Designing a minibinder against ribosomal protein bL21

The target is bL21, a protein of the large subunit of the bacterial ribosome.

Target sequence: MYAVIKTGGKQYKVQPNDLVEVERIKGEPGTKIVFGEVLAIGDTGKIEVGSPFIKDSSVEAEIVDQYRGEKLTVFKMKRRKSYRRKKGHRQEITQVKINSIKN

The site is built mainly from strands, including target residues Y2, V4, K6, Q11 to K13, L39 to D43 and K46 to V49. Loops add T44, G45 and G50 to F53. The binder is a helical miniprotein of 92 residues.

Starting binder: GEERRRRRERELEELREMLLMQSSFLLEIAEKQERKAGKISKKEREEFKRQLRRYLEKETRAFNEIEAQAEEPSERAAEIREVLARMARVAQ

Backbone model:
């Protein structure tokens, strides 16, 4: 069974036991979290789609790690005169383990 | 002004991202179901197609509402059109 969730302005297709890197969520490794913005849930022969979110649905997860990701912007900024340089910025990432999909 | 226009276009793009993800997921499930068509009853297959047609209609309406507000071309809009067309072929 899969779900599509939205968190941190991005969407992710997930299933139980997946390790997923999402936008920073406050908490230490071991913290239980719940994703309430579920766009769709599906399995072979069965679909449910939200408008845009499915009511009374959630995805339960647990924080596994907190770290900083790759630099975001360097190549494109060299080609555009008006762009502000943003060297050294690293996106904060939360790695979560998907435990269950509640529908 | 110009800032308000950019903000509106960003909001439309965010809606497109959500819709593309939903429709792509639906298409994936629909194609997976078709690969199993010989292993499931005809009744189950037809029930799934009726459900798929309902969601296809809903997704198409949402897409049309987004694009009615669009002032600029979007690559994601083209991707959504392709996904919806493929889903319609599966739902036949």
């Amino acid at each position: 069974m899969y779900a599509v969730i939205k968190t941190g302005g991005k969407q992710y297709k997930v299933q139980p036991n997946d390790l997923v890197e999402v936008e920073r969520i406050k908490g230490e490794p071991g913290t239980k979290i719940v994703f309430g913005e579920v766009l769709a849930i599906g399995d072979t022969g069965k679909i449910e789609v939200g408008s845009p979110f499915i009511k009374d649905s959630s995805v339960e997860a647990e924080i596994v790690d907190q770290y900083r990701g790759e630099k975001l912007t360097v190549f494109k900024m060299k080609r555009r005169k008006s762009y502000r340089r943003k060297k050294g910025h690293r996106q904060e990432i939360t790695q979560v383990k998907i435990n269950s999909i509640k529908n | 002004g110009e800032e308000r226009r950019r903000r509106r276009e960003r909001e439309l793009e965010e809606l497109r991202e959500m819709l593309l993800m939903q429709s792509s997921f639906l298409l994936e499930i629909a194609e997976k179901q078709e690969r199993k068509a010989g292993k499931i009853s005809k009744k189950e297959r037809e029930e799934f197609k009726r459900q798929l047609r309902r969601y296809l209609e809903k997704e198409t309406r949402a897409f049309n509402e987004i694009e009615a507000q669009a002032e600029e071309p979007s690559e994601r809009a083209a991707e959504i059109r392709e996904v919806l067309a493929r889903m319609a072929r599966v739902a036949q």

All structures and outcomes here are computed, and statements about binding describe the quality of a modelled interface that no experiment has checked. Each candidate is made from, and compared with, the best design so far, called the parent sequence. Swaps always refer to the binder.

What does M18S+K36E do? Both positions are in helix 1, where M18 lies against target K6, L39 and F53, and K36 rests on target T44.

Result: The pair is predicted to be very damaging, and the binder cannot be placed reliably. Serine probably leaves much of methionine's space empty, though this candidate cannot separate the two swaps.

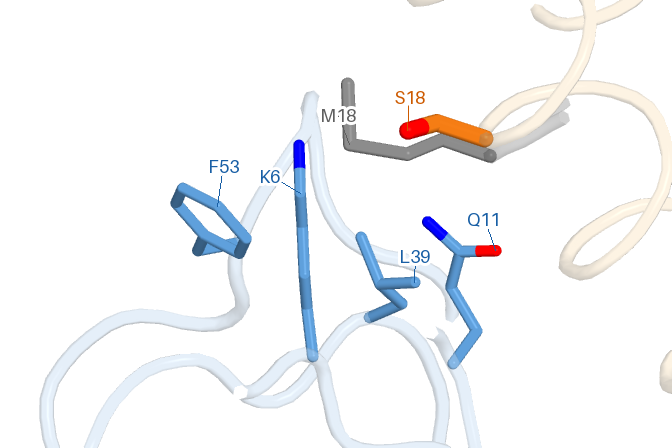
M18S beside target K6, Q11, L39 and F53, with the old side chain gray, the new one orange and target residues blue. Here and below, any dashes link polar atoms that lie close in one sampled model; the discussion ignores those that don't recur across predictions.

How does Y55Q+R86K fare? Y55 in helix 2 touches target I47 and V49, while R86 in helix 3 has no lasting target contact.

Result: Computed binding goes up, and both swaps enter the parent sequence. Q55 keeps tyrosine's partners, adds target E48 and hydrogen bonds to the V49 backbone. Elsewhere, binder L52 gains contact with target I47 and binder Q33 loses a backbone hydrogen bond. Since K86 stays off the target, glutamine's pairing with the strand backbone is the likelier cause.

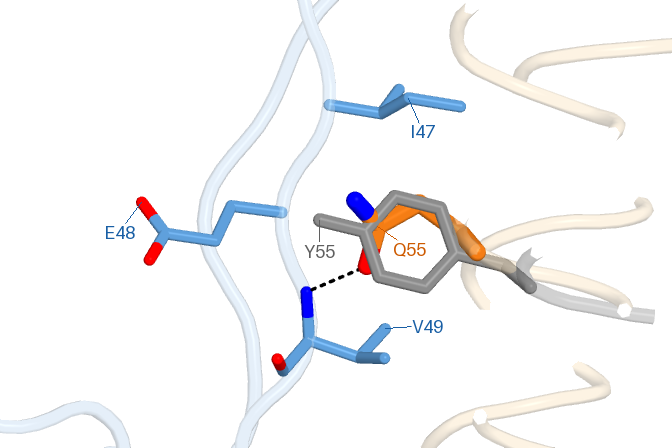
Y55Q with target I47, E48 and V49.

What happens with L26M+Q51M+L52H? L26 in helix 1 meets target I47 and V49. In helix 2, Q51 touches target K46 and hydrogen bonds to the I47 backbone, and L52 also leans on I47.

Result: Computed binding falls steeply, with no dependable bound arrangement. Losing an amide and disturbing the nonpolar cover around target I47 could both contribute.

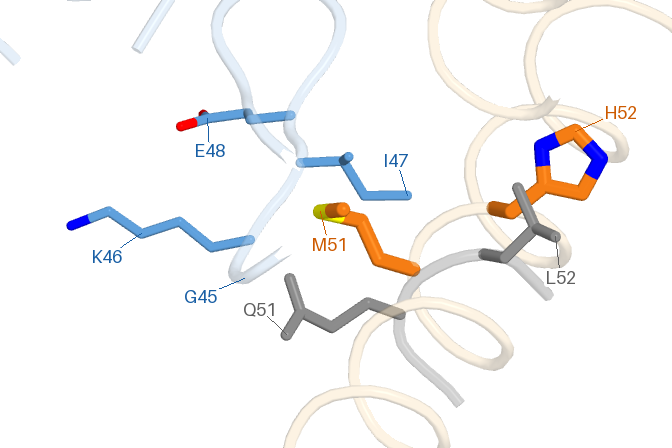
Q51M and L52H, overlaid on the parent's pose, near target G45 to E48.

What is the effect of M18I? The methionine currently reaches target K6, L39, P52 and F53.

Result: This candidate is predicted to bind more weakly. I18 retains only target L39. Isoleucine is also hydrophobic, but its shorter, branched shape apparently cannot span the patch.

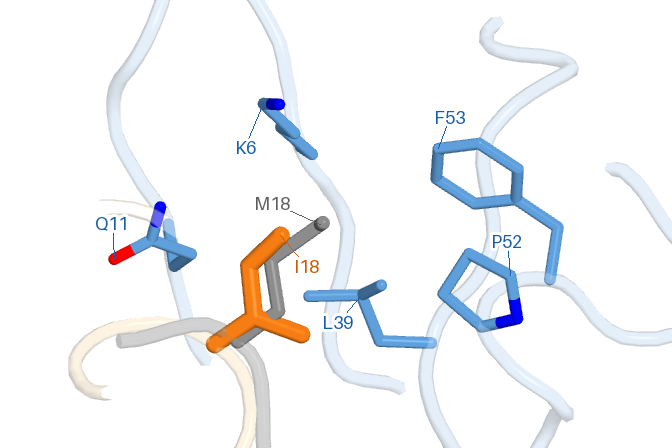
M18I among target K6, Q11, L39, P52 and F53.

How does K36D+Q55F compare? K36 now only grazes target T44, while Q55 lies along target I47 to V49 and bonds to the V49 backbone.

Result: The swaps are predicted to weaken binding greatly. D36 has no stable contact, and F55 touches target I47 and V49 without the hydrogen bond. That missing bond is a plausible cause, though aspartate may share the blame.

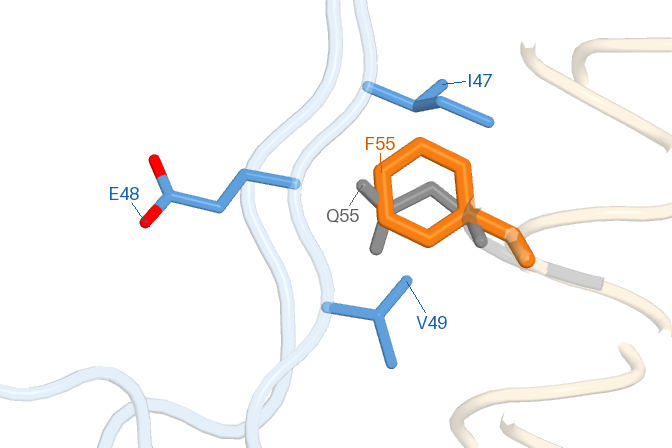
Q55F next to target I47, E48 and V49.

What follows from L52H+Q55M? Both original residues touch target I47, and Q55 supplies its bond to target V49.

Result: Computed binding drops sharply, and the binder's position becomes uncertain. Methionine's side chain cannot replace the amide's bonding, and histidine may be too polar a neighbour for target I47.

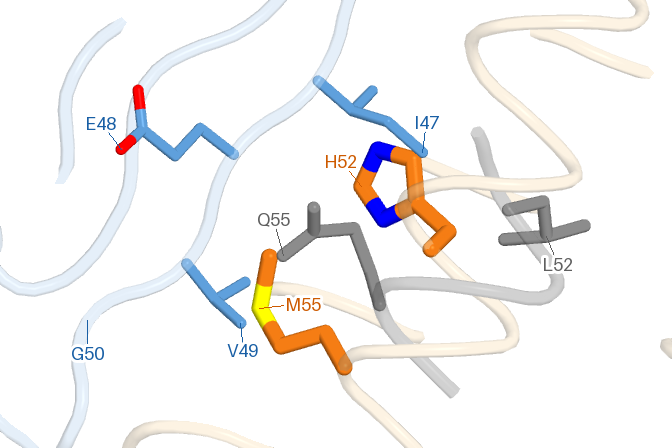
L52H and Q55M, overlaid on the parent's pose, near target I47 to G50.

What does M21R do? M21 in helix 1 sits against target V4 and Q11.

Result: This single swap is predicted to be severely damaging, leaving no trustworthy model of the complex. A positive charge probably fits poorly over nonpolar target V4, with target K13 nearby.

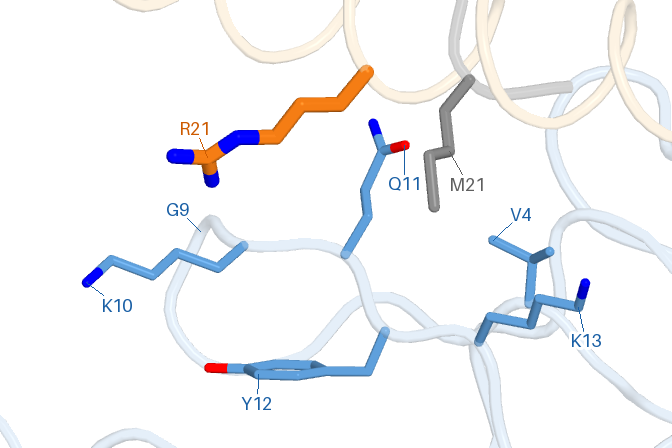
M21R with target V4 and G9 to K13.

How does Q22A+Q55Y fare? Q22 in helix 1 hydrogen bonds to the backbone of target L39, G50 and P52, and Q55 to that of target V49.

Result: The candidate is predicted to bind far more weakly and cannot be positioned with confidence. Both backbone-binding amides are gone, which likely explains the loss, although alanine's own share is not isolated.

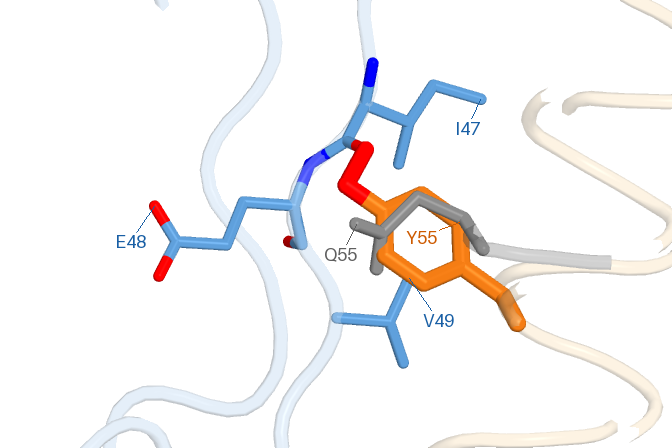
Q55Y alongside target I47, E48 and V49.

What about Q22L+F25A+Q55K? Besides those same glutamines, this changes F25 in helix 1, which covers target Y2, V4, K13 and A40 to G42.

Result: The combination is predicted to diminish binding greatly, and no clear docking emerges. It removes a broad ring along with both amides, and any of these losses could matter.

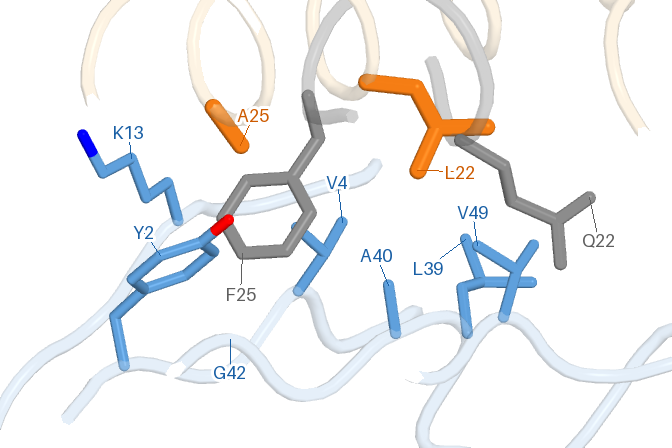
Q22L and F25A amid target Y2, V4, K13, L39, A40, G42 and V49.

What happens with Q33L+K36N+F48K? Q33 and K36 in helix 1 just brush target T44, while F48 in helix 2 rests on target T44 and I47.

Result: Computed binding goes far down, without a reliable placement. Trading an aromatic ring for a charge beside target I47 is a reasonable suspect, but the other swaps are not excluded.

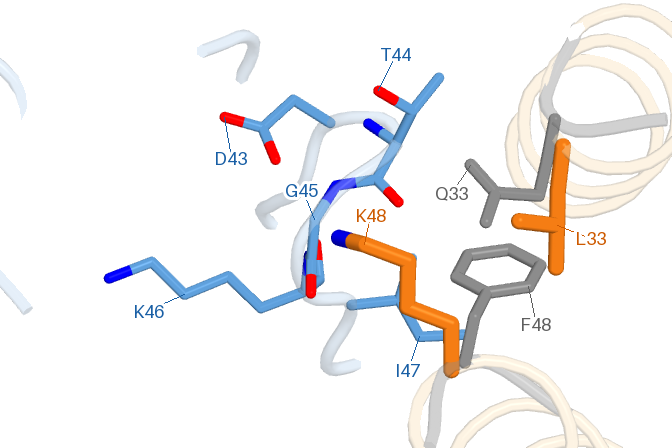
Q33L and F48K, overlaid on the parent's pose, near target D43 to I47.

What does F25Q do alone? The phenylalanine spans the strands carrying target Y2, V4, K13 and A40 to G42.

Result: It is predicted to weaken binding drastically, and the model settles on no convincing complex. This largely nonpolar patch seems to need a broad hydrophobic face, which glutamine lacks.

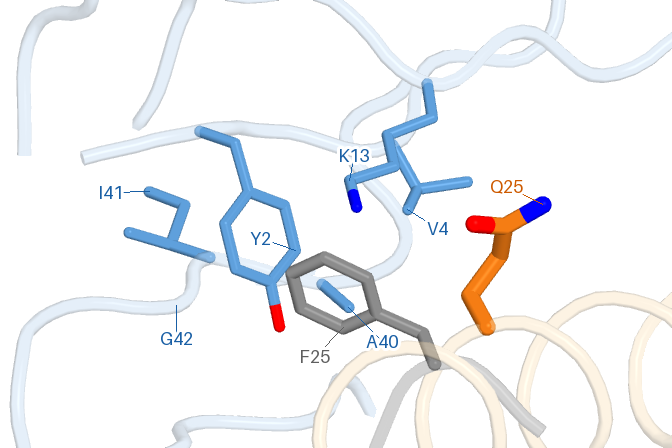
F25Q with target Y2, V4, K13 and A40 to G42.

How does Q51Y compare? Q51 touches target K46 and I47 and bonds to the I47 backbone.

Result: The swap is predicted to be highly damaging, with the bound geometry left unresolved. Tyrosine can form hydrogen bonds, but its bulky, rigid ring probably cannot put the hydroxyl where the amide sat.

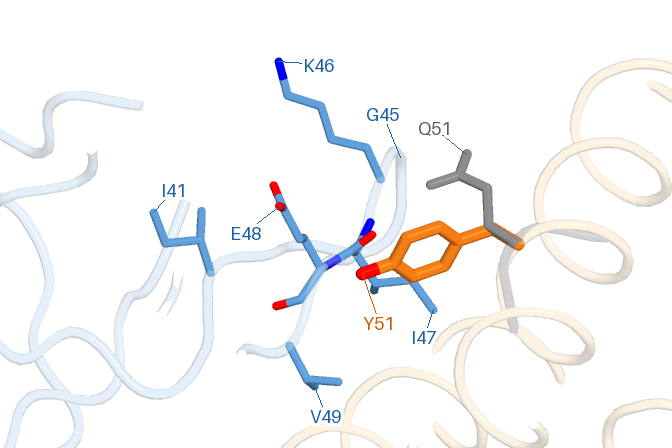
Q51Y, overlaid on the parent's pose, near target I41 and G45 to V49.

What is the effect of K36H? The lysine makes only marginal contact with target T44.

Result: The swap is predicted to be tolerated, with binding about unchanged, and is not carried forward. H36 has no persistent contact, and binder E17 loses touch with target Q11. The lysine apparently contributes little.

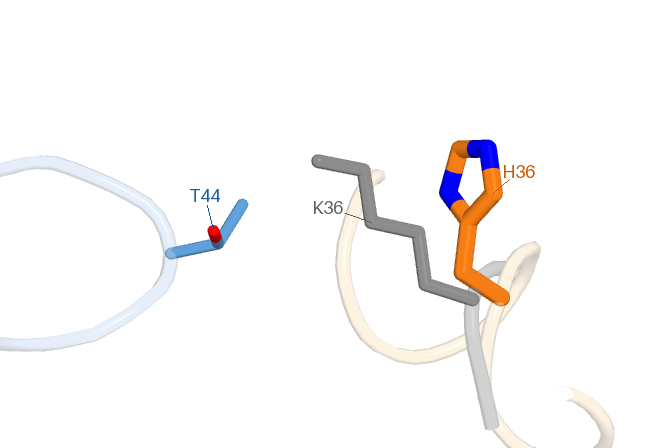
K36H beside target T44.

What follows from I29M+Q33H+K36E? I29 in helix 1 contacts target G42, D43, T44 and I47, while Q33 and K36 scarcely reach T44.

Result: The trio is predicted to boost binding and joins the parent sequence. M29 touches target Y2, D43 and I47, H33 hydrogen bonds to the target T44 backbone, and E36 also bonds to T44. A firmer hold on this loop and methionine's longer reach may both help, but no swap can be credited alone.

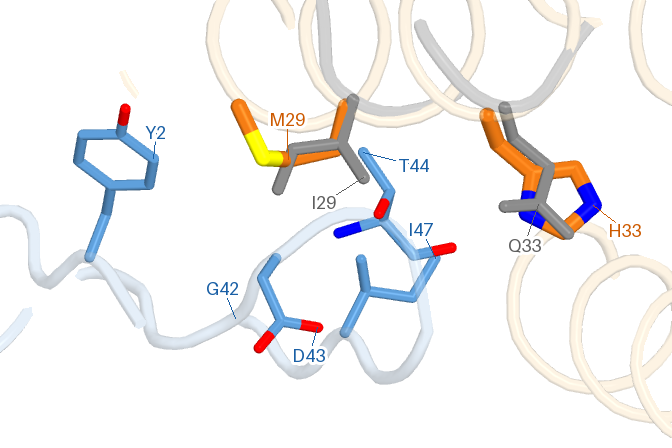
I29M and Q33H with target Y2, G42, D43, T44 and I47.

How does M18S+L84F fare? M18 still spans target K6, L39, P52 and F53, while L84 in helix 3 has no regular target contact.

Result: This candidate is predicted to bind much more weakly. S18 only skims target K6 and Q11, and F84 stays out of the interface. Lost methionine packing is the visible explanation, though F84 might disturb the binder's own fold.

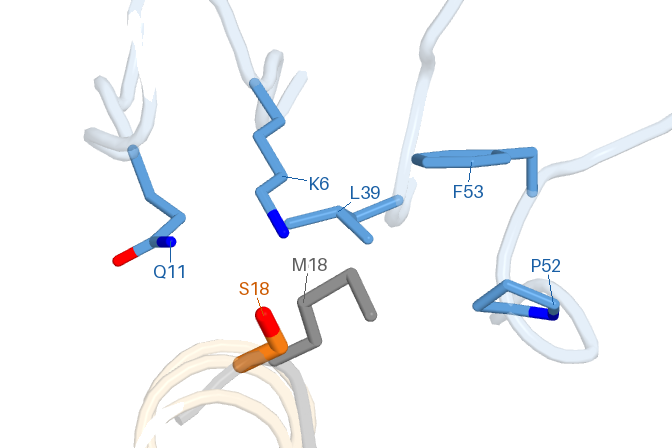
M18S near target K6, Q11, L39, P52 and F53.

What about M18S+K43A? The same methionine changes, now with binder K43, a helix 2 residue without a consistent target partner.

Result: Computed binding goes down, though less steeply than with M18S+L84F. S18 touches only target L39, and A43 makes no lasting contact. Every candidate replacing M18 has lost ground, suggesting that its long nonpolar chain matters.

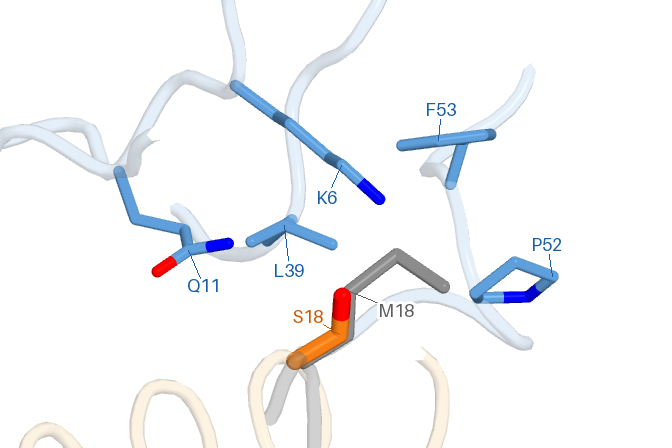
M18S with target K6, Q11, L39, P52 and F53.

What does E59L do? E59 in helix 2 lies against target V49.

Result: The swap is predicted to strengthen binding and is kept in the parent sequence. L59 touches the same valine, while binder Q22 loses its contact there. The contacts alone do not explain the gain, but leucine is plausibly a better neighbour for valine than charged glutamate.

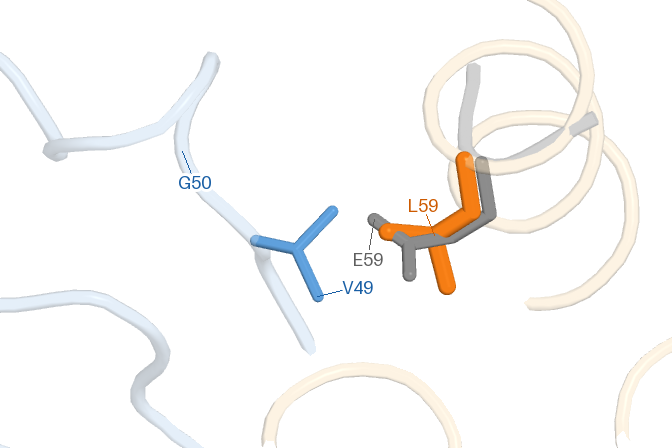
E59L beside target V49 and G50.

What happens with L26F? L26 sits against target I47 and V49.

Result: Computed binding falls a long way. F26 keeps those partners and adds target A40 and E48, but binder H33 and E36 lose their hydrogen bonds to target T44. The larger ring may push helix 1 off the loop, costing more than the extra packing returns.

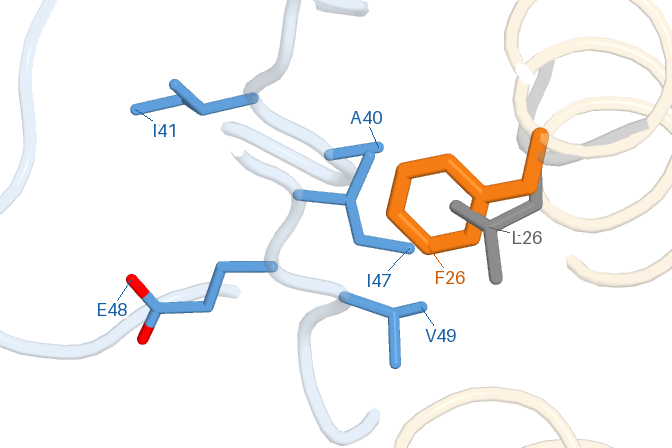
L26F among target A40, I41, I47, E48 and V49.

The best design overall carries I29M+Q33H+K36E+Y55Q+E59L+R86K. It has a confidently modelled interface and is predicted to bind far more tightly than the starting binder.

Final binder: GEERRRRRERELEELREMLLMQSSFLLEMAEKHEREAGKISKKEREEFKRQLRRQLEKLTRAFNEIEAQAEEPSERAAEIREVLAKMARVAQ

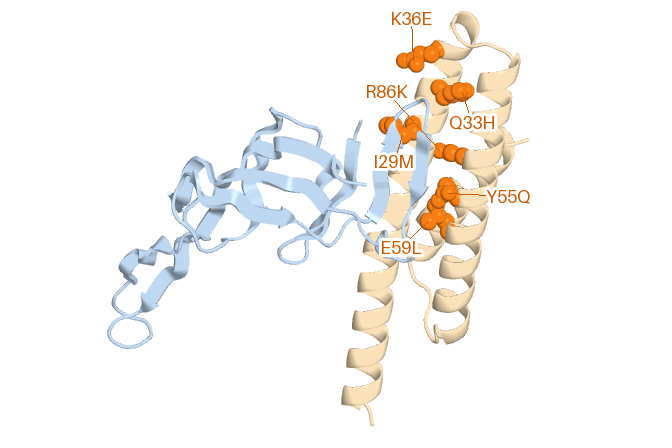
The final complex, with the target pale blue, the binder pale orange and side chains that differ from the start as orange spheres.

Against this target, the predictions favor well-fitted hydrophobic side chains along binder helix 1: a long methionine at 18 for the target patch around L39 and F53, methionine at 21 over target V4, an aromatic ring at 25, and leucine at 26. In helix 2, F48 and L52 cover target I47, though neither is tested alone, and leucine is preferred to glutamate at 59 beside target V49.

They also favor polar side chains that reach the target backbone. Binder Q22 bonds to target L39, G50 and P52, binder Q51 to target I47, and binder Q55 to target V49, with only Q51 tested by a single swap. Binder M29, H33 and E36 are favored as a group near the target T44 loop, while the salt bridge from binder E28 to target K13 remains untested. The changes to avoid, by these predictions, are shortening position 18, putting arginine at 21 or glutamine at 25, crowding 26 or 51 with a ring, and giving up the backbone-binding glutamines.